How can a nanobody grip a surface where hydrophobic side chains lie among charged ones? The target, an RNase A-like domain-containing protein from Streptomyces, offers such a site, built from helices, strands and a loop. A binder has to cover the nonpolar parts while accommodating the charges beside them.

Target sequence: MDKHVGKTDAQLAQRLRDQADDNNNWPERRKPMTGGSSSFKDMPDAQRLTEHNLRSEQSEIDTWLATNPPEGKTQAFTSPAPHDEVSGRYVSKQPTPDPGSPGSTIPGTGYKDHGLDAKAVDVKNVKTILKCDSRLDPPYIIYTSMPAP

Starting nanobody: QVQLVESGGGLVQPGGSLRLSCAASGFTISGYNMGWFRQDPGKEREFVAALGFFGGTTAYADSVKGRFTISRDNAKNTLYLQMNNPKPEDTAVYYCARGDFFLYNLTAEGYTYWGQGTQVTVSS

Structure prediction before any mutation:
């Protein structure tokens, strides 16, 4: 969980490198790379923003639980941070689209193009992954949470 | 400095009740996943109960479900374990633990800070 809290831009890029290296070193256990690597500024932000995200998604969480998901099933829930604030920093695998220049990307972004030199950007959503776990009431754990584009 | 101090252990009769307390300092208890574990001599710590930081989520070991209740008092920054209908096999040292903010971890490896423990003895 601390992989999404208090990380520097360099550490975010390094996480994507580590995932790629693990896949190369153990090809029989190869997994798709994640779409990016992100971090909340600190633990108080992580707590506050995750709570807001889950409250914003409460109706969707209830709907998901009503489907009686199987043990261990995960589901992602994404919503904007409150008050249009930055939720954290993000290094994407692919170049980041530039909202100020449609059809273009932000220079320096994208781990696939820039490796450890990939530029981080600010993001404003929070994505929390819940995992169904019948040992709990309600029957889920917070598996992970991160800032998201 | 993070500290967890358990109290309330002692001798209890089968079918009675006992409430353990864990006074937390150096952090706000409501912001973290908290757990109770127990340990017999020479064995690994065994999960008893967990209380999540969000939504009042709880988890219990099968051996204690329906008998034990985990709770907290945020104003006192204190975690509790209410032990109803204890059995001789519940005899152990009980530990309060603080886990990672984001993950419920139902094993000792997911908990970073521990109290000193309090002995509970259930007479036969």
């Amino acid at each position: 969980m601390d992989k999404h809290v208090g990380k520097t831009d360099a550490q975010l890029a390094q996480r994507l490198r580590d995932q790629a290296d693990d896949n190369n070193n153990w090809p029989e256990r190869r997994k798709p790379m994640t779409g990016g690597s992100s971090s909340f500024k600190d633990m108080p932000d992580a707590q506050r923003l995750t709570e807001h995200n889950l409250r914003s998604e409460q109706s969707e969480i209830d709907t998901w639980l009503a489907t009686n998901p199987p043990e261990g099933k995960t589901q992602a829930f994404t919503s904007p941070a409150p008050h249009d604030e930055v939720s954290g920093r993000y290094v994407s695998k692919q170049p980041t689209p530039d909202p100020g220049s449609p059809g273009s990307t932000i220079p320096g972004t994208g781990y696939k193009d820039h490796g450890l030199d990939a530029k981080a950007v600010d993001v404003k959503n929070v994505k929390t992954i819940l995992k169904c776990d019948s040992r709990l009431d309600p029957p889920y754990i917070i598996y992970t949470s991160m800032p998201a584009p | 400095q993070v500290q967890l101090v358990e109290s309330g252990g002692g001798l209890v009769q089968p079918g009675g009740s006992l409430r353990l307390s864990c006074a937390a300092s150096g952090f706000t208890i409501s912001g973290y996943n908290m757990g109770w574990f127990r340990q017999d001599p020479g064995k690994e710590r065994e999960f008893v109960a967990a209380l999540g930081f969000f939504g009042g989520t709880t988890a219990y070991a099968d051996s204690v479900k329906g008998r034990f209740t985990i709770s907290r008092d945020n104003a006192k920054n204190t975690l509790y374990l209410q032990m109803n209908n204890p059995k001789p096999e519940d005899t152990a040292v009980y530990y309060c633990a603080r886990g990672d903010f984001f993950l419920y971890n139902l094993t000792a490896e997911g908990y970073t800070y521990w109290g000193q423990g309090t002995q509970v003895t259930v007479s036969s």

Residues are numbered sequentially along each chain, not by an antibody numbering scheme. All structures and outcomes here come from computation, and none has been measured. Each step makes one replacement in the incumbent, the best design so far, which is kept unless the step improves on it.

## Step 1: T57→V

What happens when T57→V removes a hydroxyl from the nanobody's CDR2?

Prediction: The design is expected to bind more weakly. T57 rests against target L136 and P138, but the valine variant cannot be placed reliably. The two side chains are similar in shape, so the hydroxyl may matter.

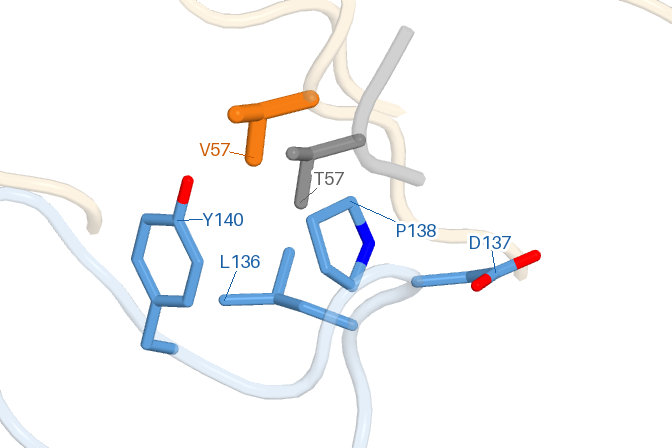
T57→V near target L136, D137 and P138, with the old side chain gray, the new one orange and target residues blue, as in all the close-ups. Here and below, any dashes link polar atoms that lie close in one sampled model; the discussion ignores those that don't recur across predictions.

## Step 2: F53→W

How does a larger aromatic ring, F53→W, fare in CDR2?

Prediction: The modelled interaction gets much stronger, and this design becomes the incumbent. F53 lies against target Q47, E51 and I142, whereas W53 meets T50, E51 and I142. The broader indole probably fills the space between helix and strand more completely.

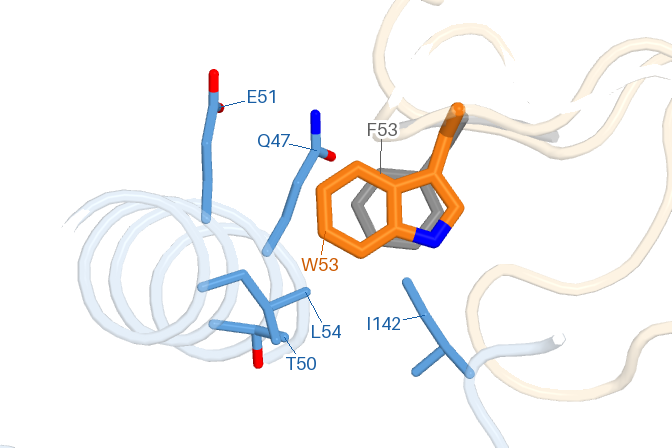
F53→W with target Q47, T50, E51 and I142.

## Step 3: G31→L

What does G31→L do in CDR1?

Prediction: Computed binding goes down. Glycine only grazes target Q47, while leucine packs against it and forms a backbone hydrogen bond to it. These added contacts do not explain the decline, though a nonpolar side chain may be poorly suited to such polar surroundings.

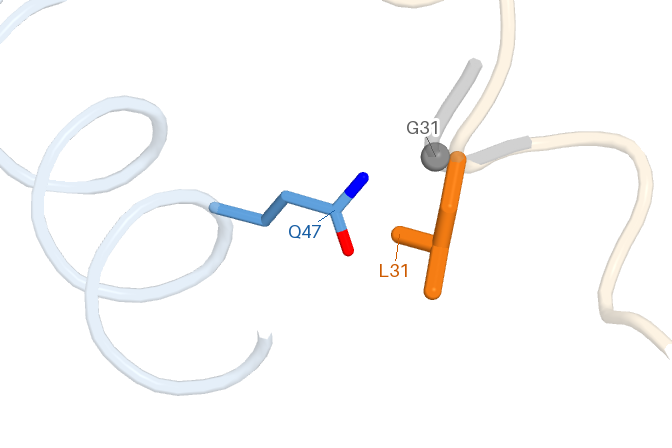
G31→L beside target Q47.

## Step 4: S30→L

What about leucine one position earlier, S30→L?

Prediction: The modelled interface deteriorates sharply. S30 has no lasting contact with the target, and the variant yields no dependable pose. No lost contact accounts for this, but the small polar serine may help CDR1 hold its shape.

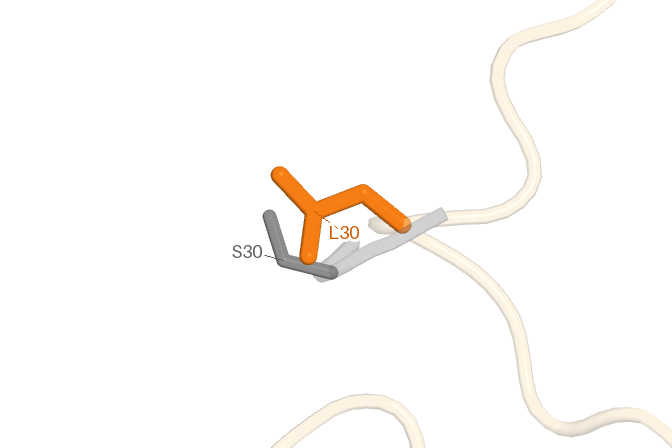
S30→L, with no target residue close enough to draw.

## Step 5: A59→M

What follows from lengthening a side chain in CDR2 with A59→M?

Prediction: Computed binding stays about the same, so alanine remains. A59 brushes target R135 and L136, and methionine packs against both. The flexible chain apparently fits along this loop without adding much.

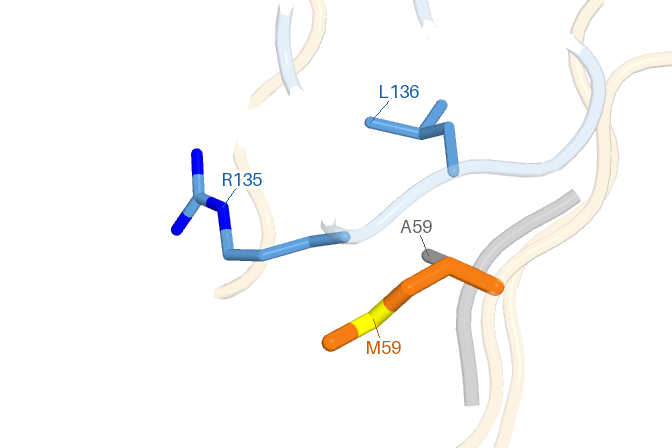
A59→M beside target R135 and L136.

## Step 6: G31→K

How does the design respond to a positive charge in CDR1, G31→K?

Prediction: It is predicted to bind more tightly, and K31 joins W53 in the incumbent. Where glycine hardly reaches target Q47, lysine packs against it, makes a backbone hydrogen bond to it and forms a salt bridge with target E51. Leucine makes the same Q47 contacts without benefit, so the charged tip is the likely difference.

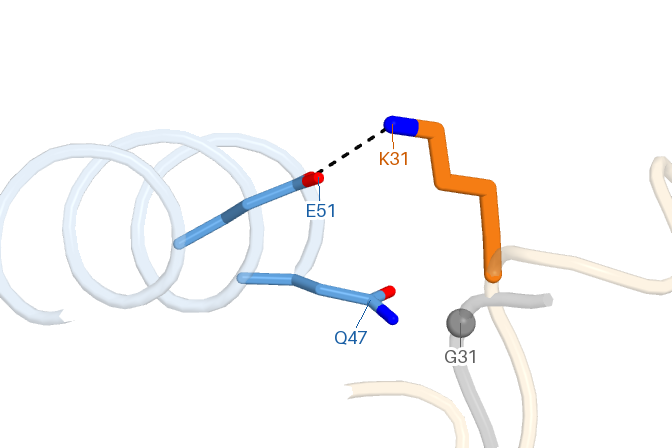
G31→K with target Q47 and E51.

## Step 7: A59→R

What does a positive charge do in CDR2, with A59→R?

Prediction: The modelled interaction gets much weaker. Alanine rests on target L136. Arginine packs against both L136 and R135, bringing its charge close to that of R135. The nanobody's L106 also loses R135, while its F102 gains target M1. Since the long but neutral methionine is tolerated, repulsion is a likelier cause than size.

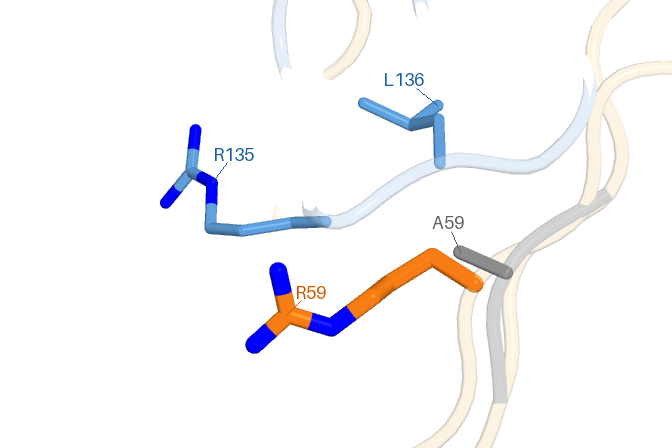
A59→R beside target R135 and L136.

## Step 8: A59→G

And if A59→G removes the side chain altogether?

Prediction: The modelled interface is essentially unchanged, and alanine is kept. Its packing on target L136 gives way to a faint touch on R135 and L136, while the nanobody's L106 picks up L136. The methyl group seems to contribute little that a neighbor cannot supply.

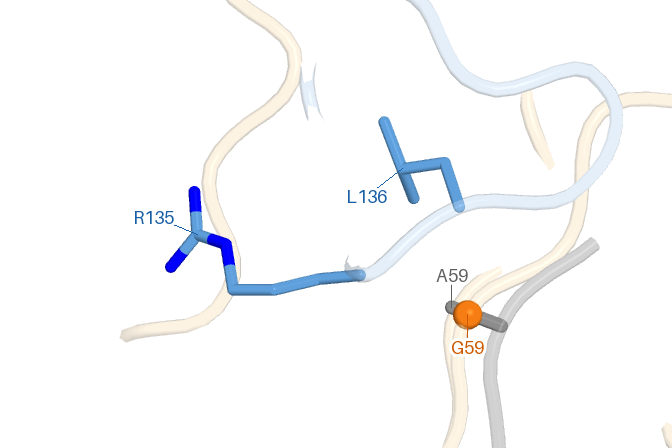
A59→G with target R135 and L136.

## Step 9: F102→G

What is the effect of taking a ring out of CDR3 with F102→G?

Prediction: Computed binding goes down. F102 covers target M43, A46 and S145, whereas glycine only skims M1 and I142. The nanobody's L103 gains packing on target Y143, but this apparently cannot make up for the nonpolar surface the ring buried.

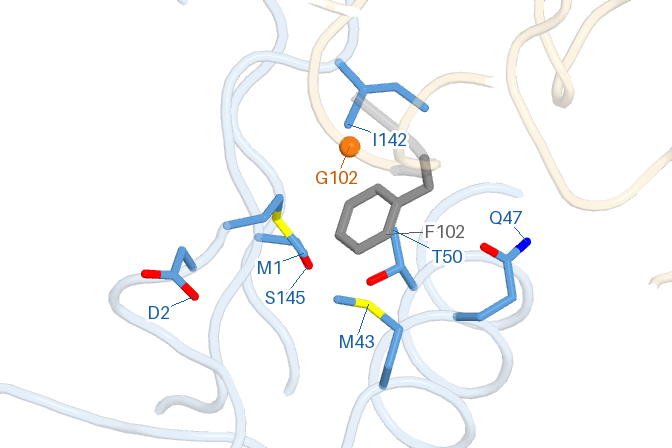
F102→G among target M1, M43, I142 and S145.

## Step 10: T57→F

What comes of adding a ring to CDR2 with T57→F?

Prediction: The design is predicted to bind far more weakly. In the incumbent, T57 lies against target L136, D137 and P138, and phenylalanine keeps only L136 and P138. Elsewhere, the nanobody's W53 gains target Q47 and its L103 gains M1. Both valine and phenylalanine lack the hydroxyl, which suggests a role for it, and the ring's bulk may add to the cost.

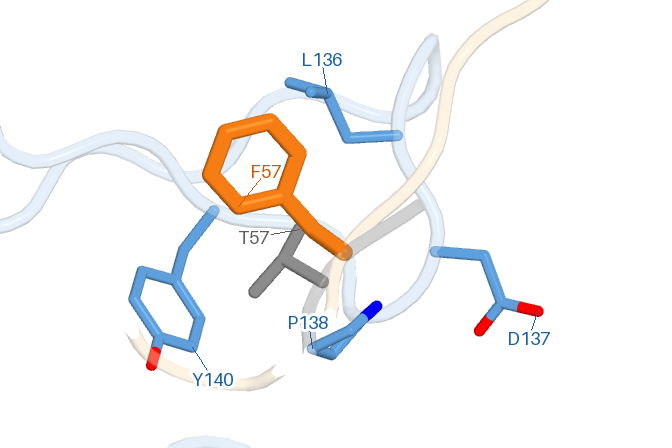
T57→F near target L136, D137 and P138.

## Step 11: Y104→S

How does CDR3 respond when Y104→S swaps tyrosine for a small polar residue?

Prediction: Computed binding holds roughly level, and tyrosine stays. Y104 packs against target L136 and I141, while serine makes no persistent contact. A visible hydrophobic contact can evidently be dispensable, or offset in ways the contacts do not show.

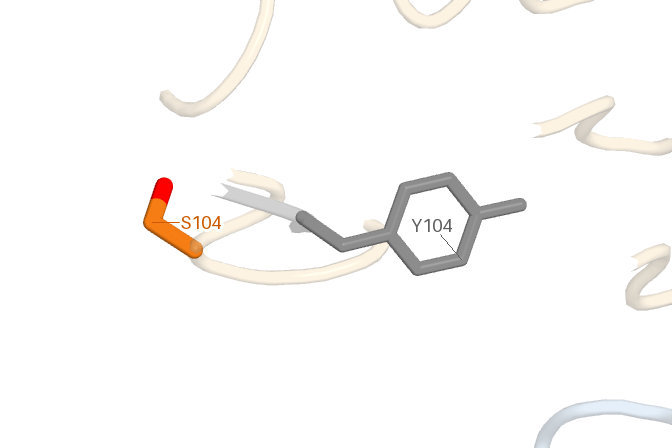
Y104→S, with the old binder laid onto the new pose and no target residue close enough to draw.

## Step 12: T58→I

What changes with T58→I, a bulkier branched residue in CDR2?

Prediction: The modelled interface deteriorates. Both residues make the same backbone-to-backbone hydrogen bond with target D137. Farther away, however, the nanobody's F102 loses target M43 and A46. Isoleucine may shift how the whole nanobody sits, weakening a distant patch while the local bond survives.

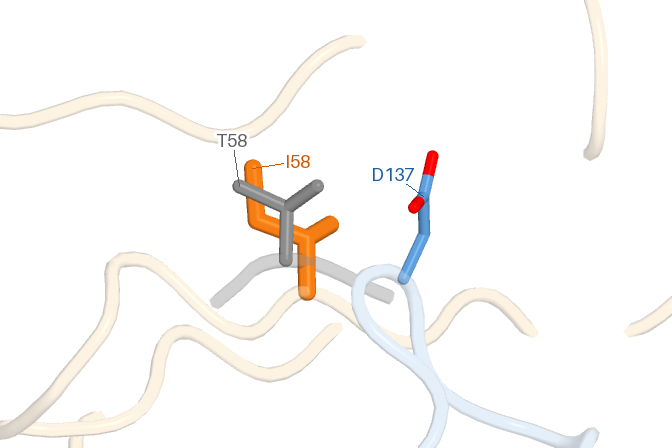
T58→I beside target D137.

## Step 13: L103→S

What does L103→S do by making CDR3 more polar?

Prediction: The modelled interaction is about as strong as before, so leucine is retained. L103 only brushes target I142 and Y143, and serine has no regular contact, while the nanobody's W53 gains target Q47. There was probably little packing to lose.

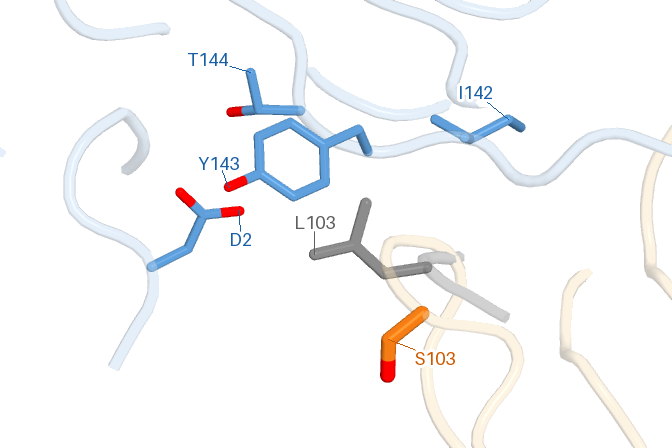
L103→S near target I142 and Y143.

## Step 14: Y104→M

How does a flexible nonpolar chain, Y104→M, compare with the tyrosine in CDR3?

Prediction: Computed binding barely moves, and Y104 again stays. Methionine keeps the contact with target L136 but gives up I141. Together with the serine result, this suggests that the position is permissive.

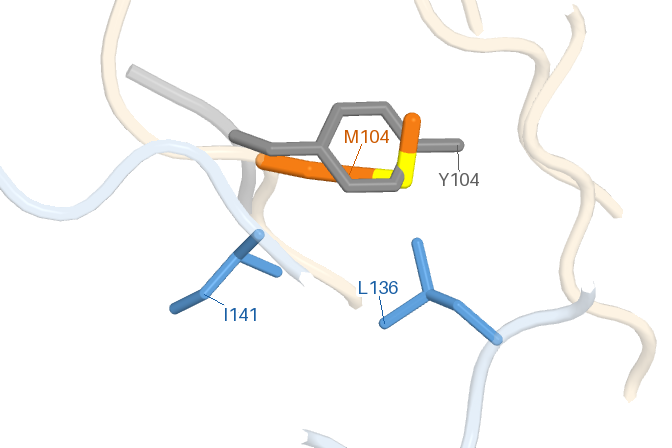
Y104→M with target L136 and I141.

## Step 15: G56→V

What happens when G56→V puts a branched side chain into CDR2?

Prediction: Computed binding falls steeply. Glycine and valine both just graze target D137, and the nanobody's W53 and F54 even gain target Q47 and E51, respectively. The contacts do not explain the drop. The loop may need a backbone conformation that glycine adopts easily and valine does not.

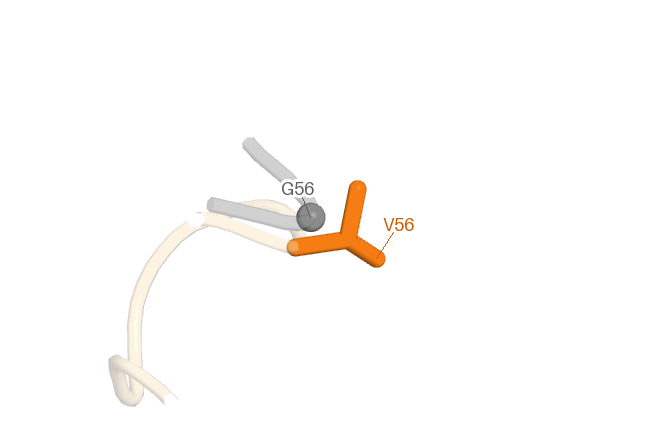
G56→V, with no target residue close enough to draw.

## Step 16: F54→Q

What results from exchanging a CDR2 ring for an amide, F54→Q?

Prediction: The modelled interaction becomes far weaker. F54 lies against target L54 and R55, and with glutamine no reliable pose emerges. A flat ring suits both a leucine and the long stem of an arginine, and losing it probably removes an anchor on this helix.

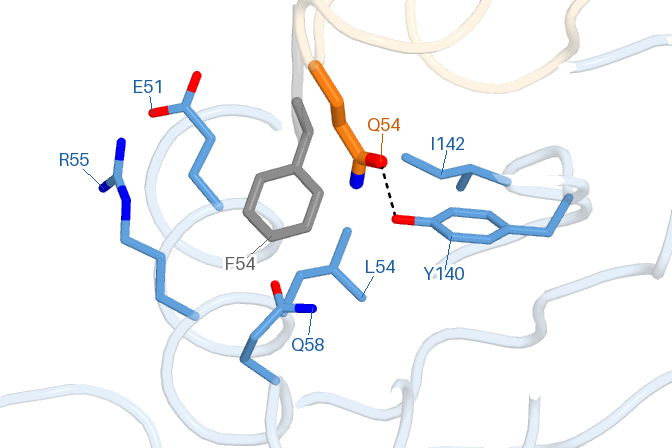
F54→Q with target E51, L54 and R55.

## Step 17: F101→D

What does a negative charge in place of a CDR3 ring do, F101→D?

Prediction: The modelled interface improves, and D101 enters the incumbent. F101 packs against target M43, which aspartate hardly touches. Meanwhile the nanobody's W53 trades target T50 for Q47, its F54 gains E51 and its F102 gains T50. Removing the ring may let these other aromatics settle better, although the contacts do not establish the cause. K31 also loses its salt bridge to E51, so that pairing is not a fixed feature of the interface.

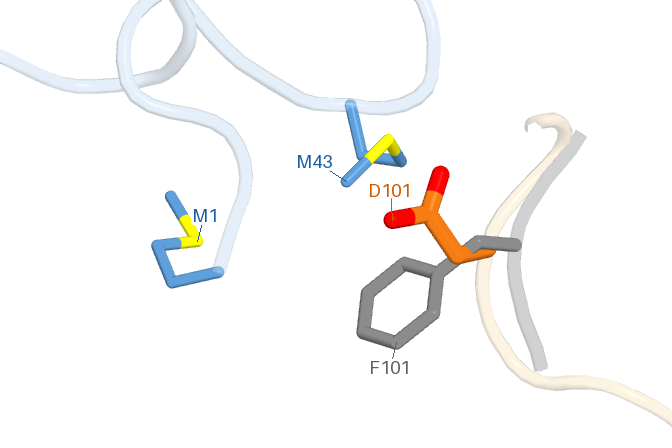
F101→D near target M1 and M43.

## The resulting design

The best design overall carries G31→K, F53→W and F101→D. It is predicted to bind far more tightly than the starting nanobody, with moderate confidence in the modelled interface.

Final nanobody: QVQLVESGGGLVQPGGSLRLSCAASGFTISKYNMGWFRQDPGKEREFVAALGWFGGTTAYADSVKGRFTISRDNAKNTLYLQMNNPKPEDTAVYYCARGDDFLYNLTAEGYTYWGQGTQVTVSS

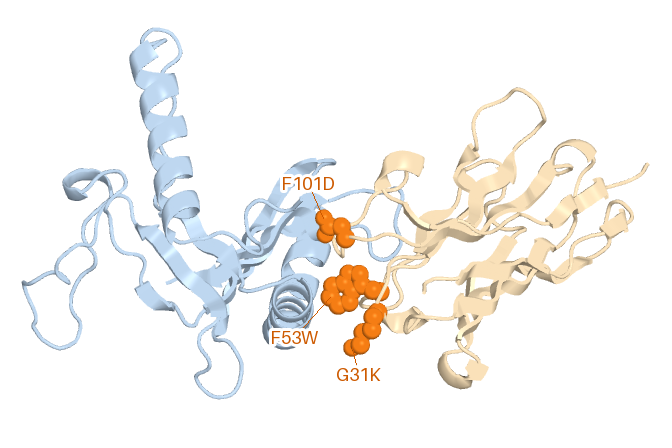
The whole final complex, with the target pale blue, the binder pale orange and the side chains that differ from the start as orange spheres.

## What this target wants

The predictions favor aromatic side chains at three nanobody positions. W53 spans target Q47, E51 and I142, F54 covers E51, L54 and R55, and F102 sits on M43, A46, Q47, T50 and S145. Replacing F54 with glutamine or F102 with glycine lowers computed binding. Not every ring helps, however, since aspartate is preferred to phenylalanine at position 101.

Along the target's loop, the models favor keeping the nanobody's G56, T57 and T58, with T57 against target L136 and P138 and the T58 backbone bonded to D137. In CDR1 they favor serine over leucine at position 30, and lysine at 31, whose backbone bonds to target Q47.

Nanobody positions 103 and 104 tolerate the replacements tried, and 59 accepts neutral residues from glycine to methionine. The predictions argue against a positive charge at 59, next to target R135, and against the nonpolar replacements tried at 30, 31 and 56 through 58.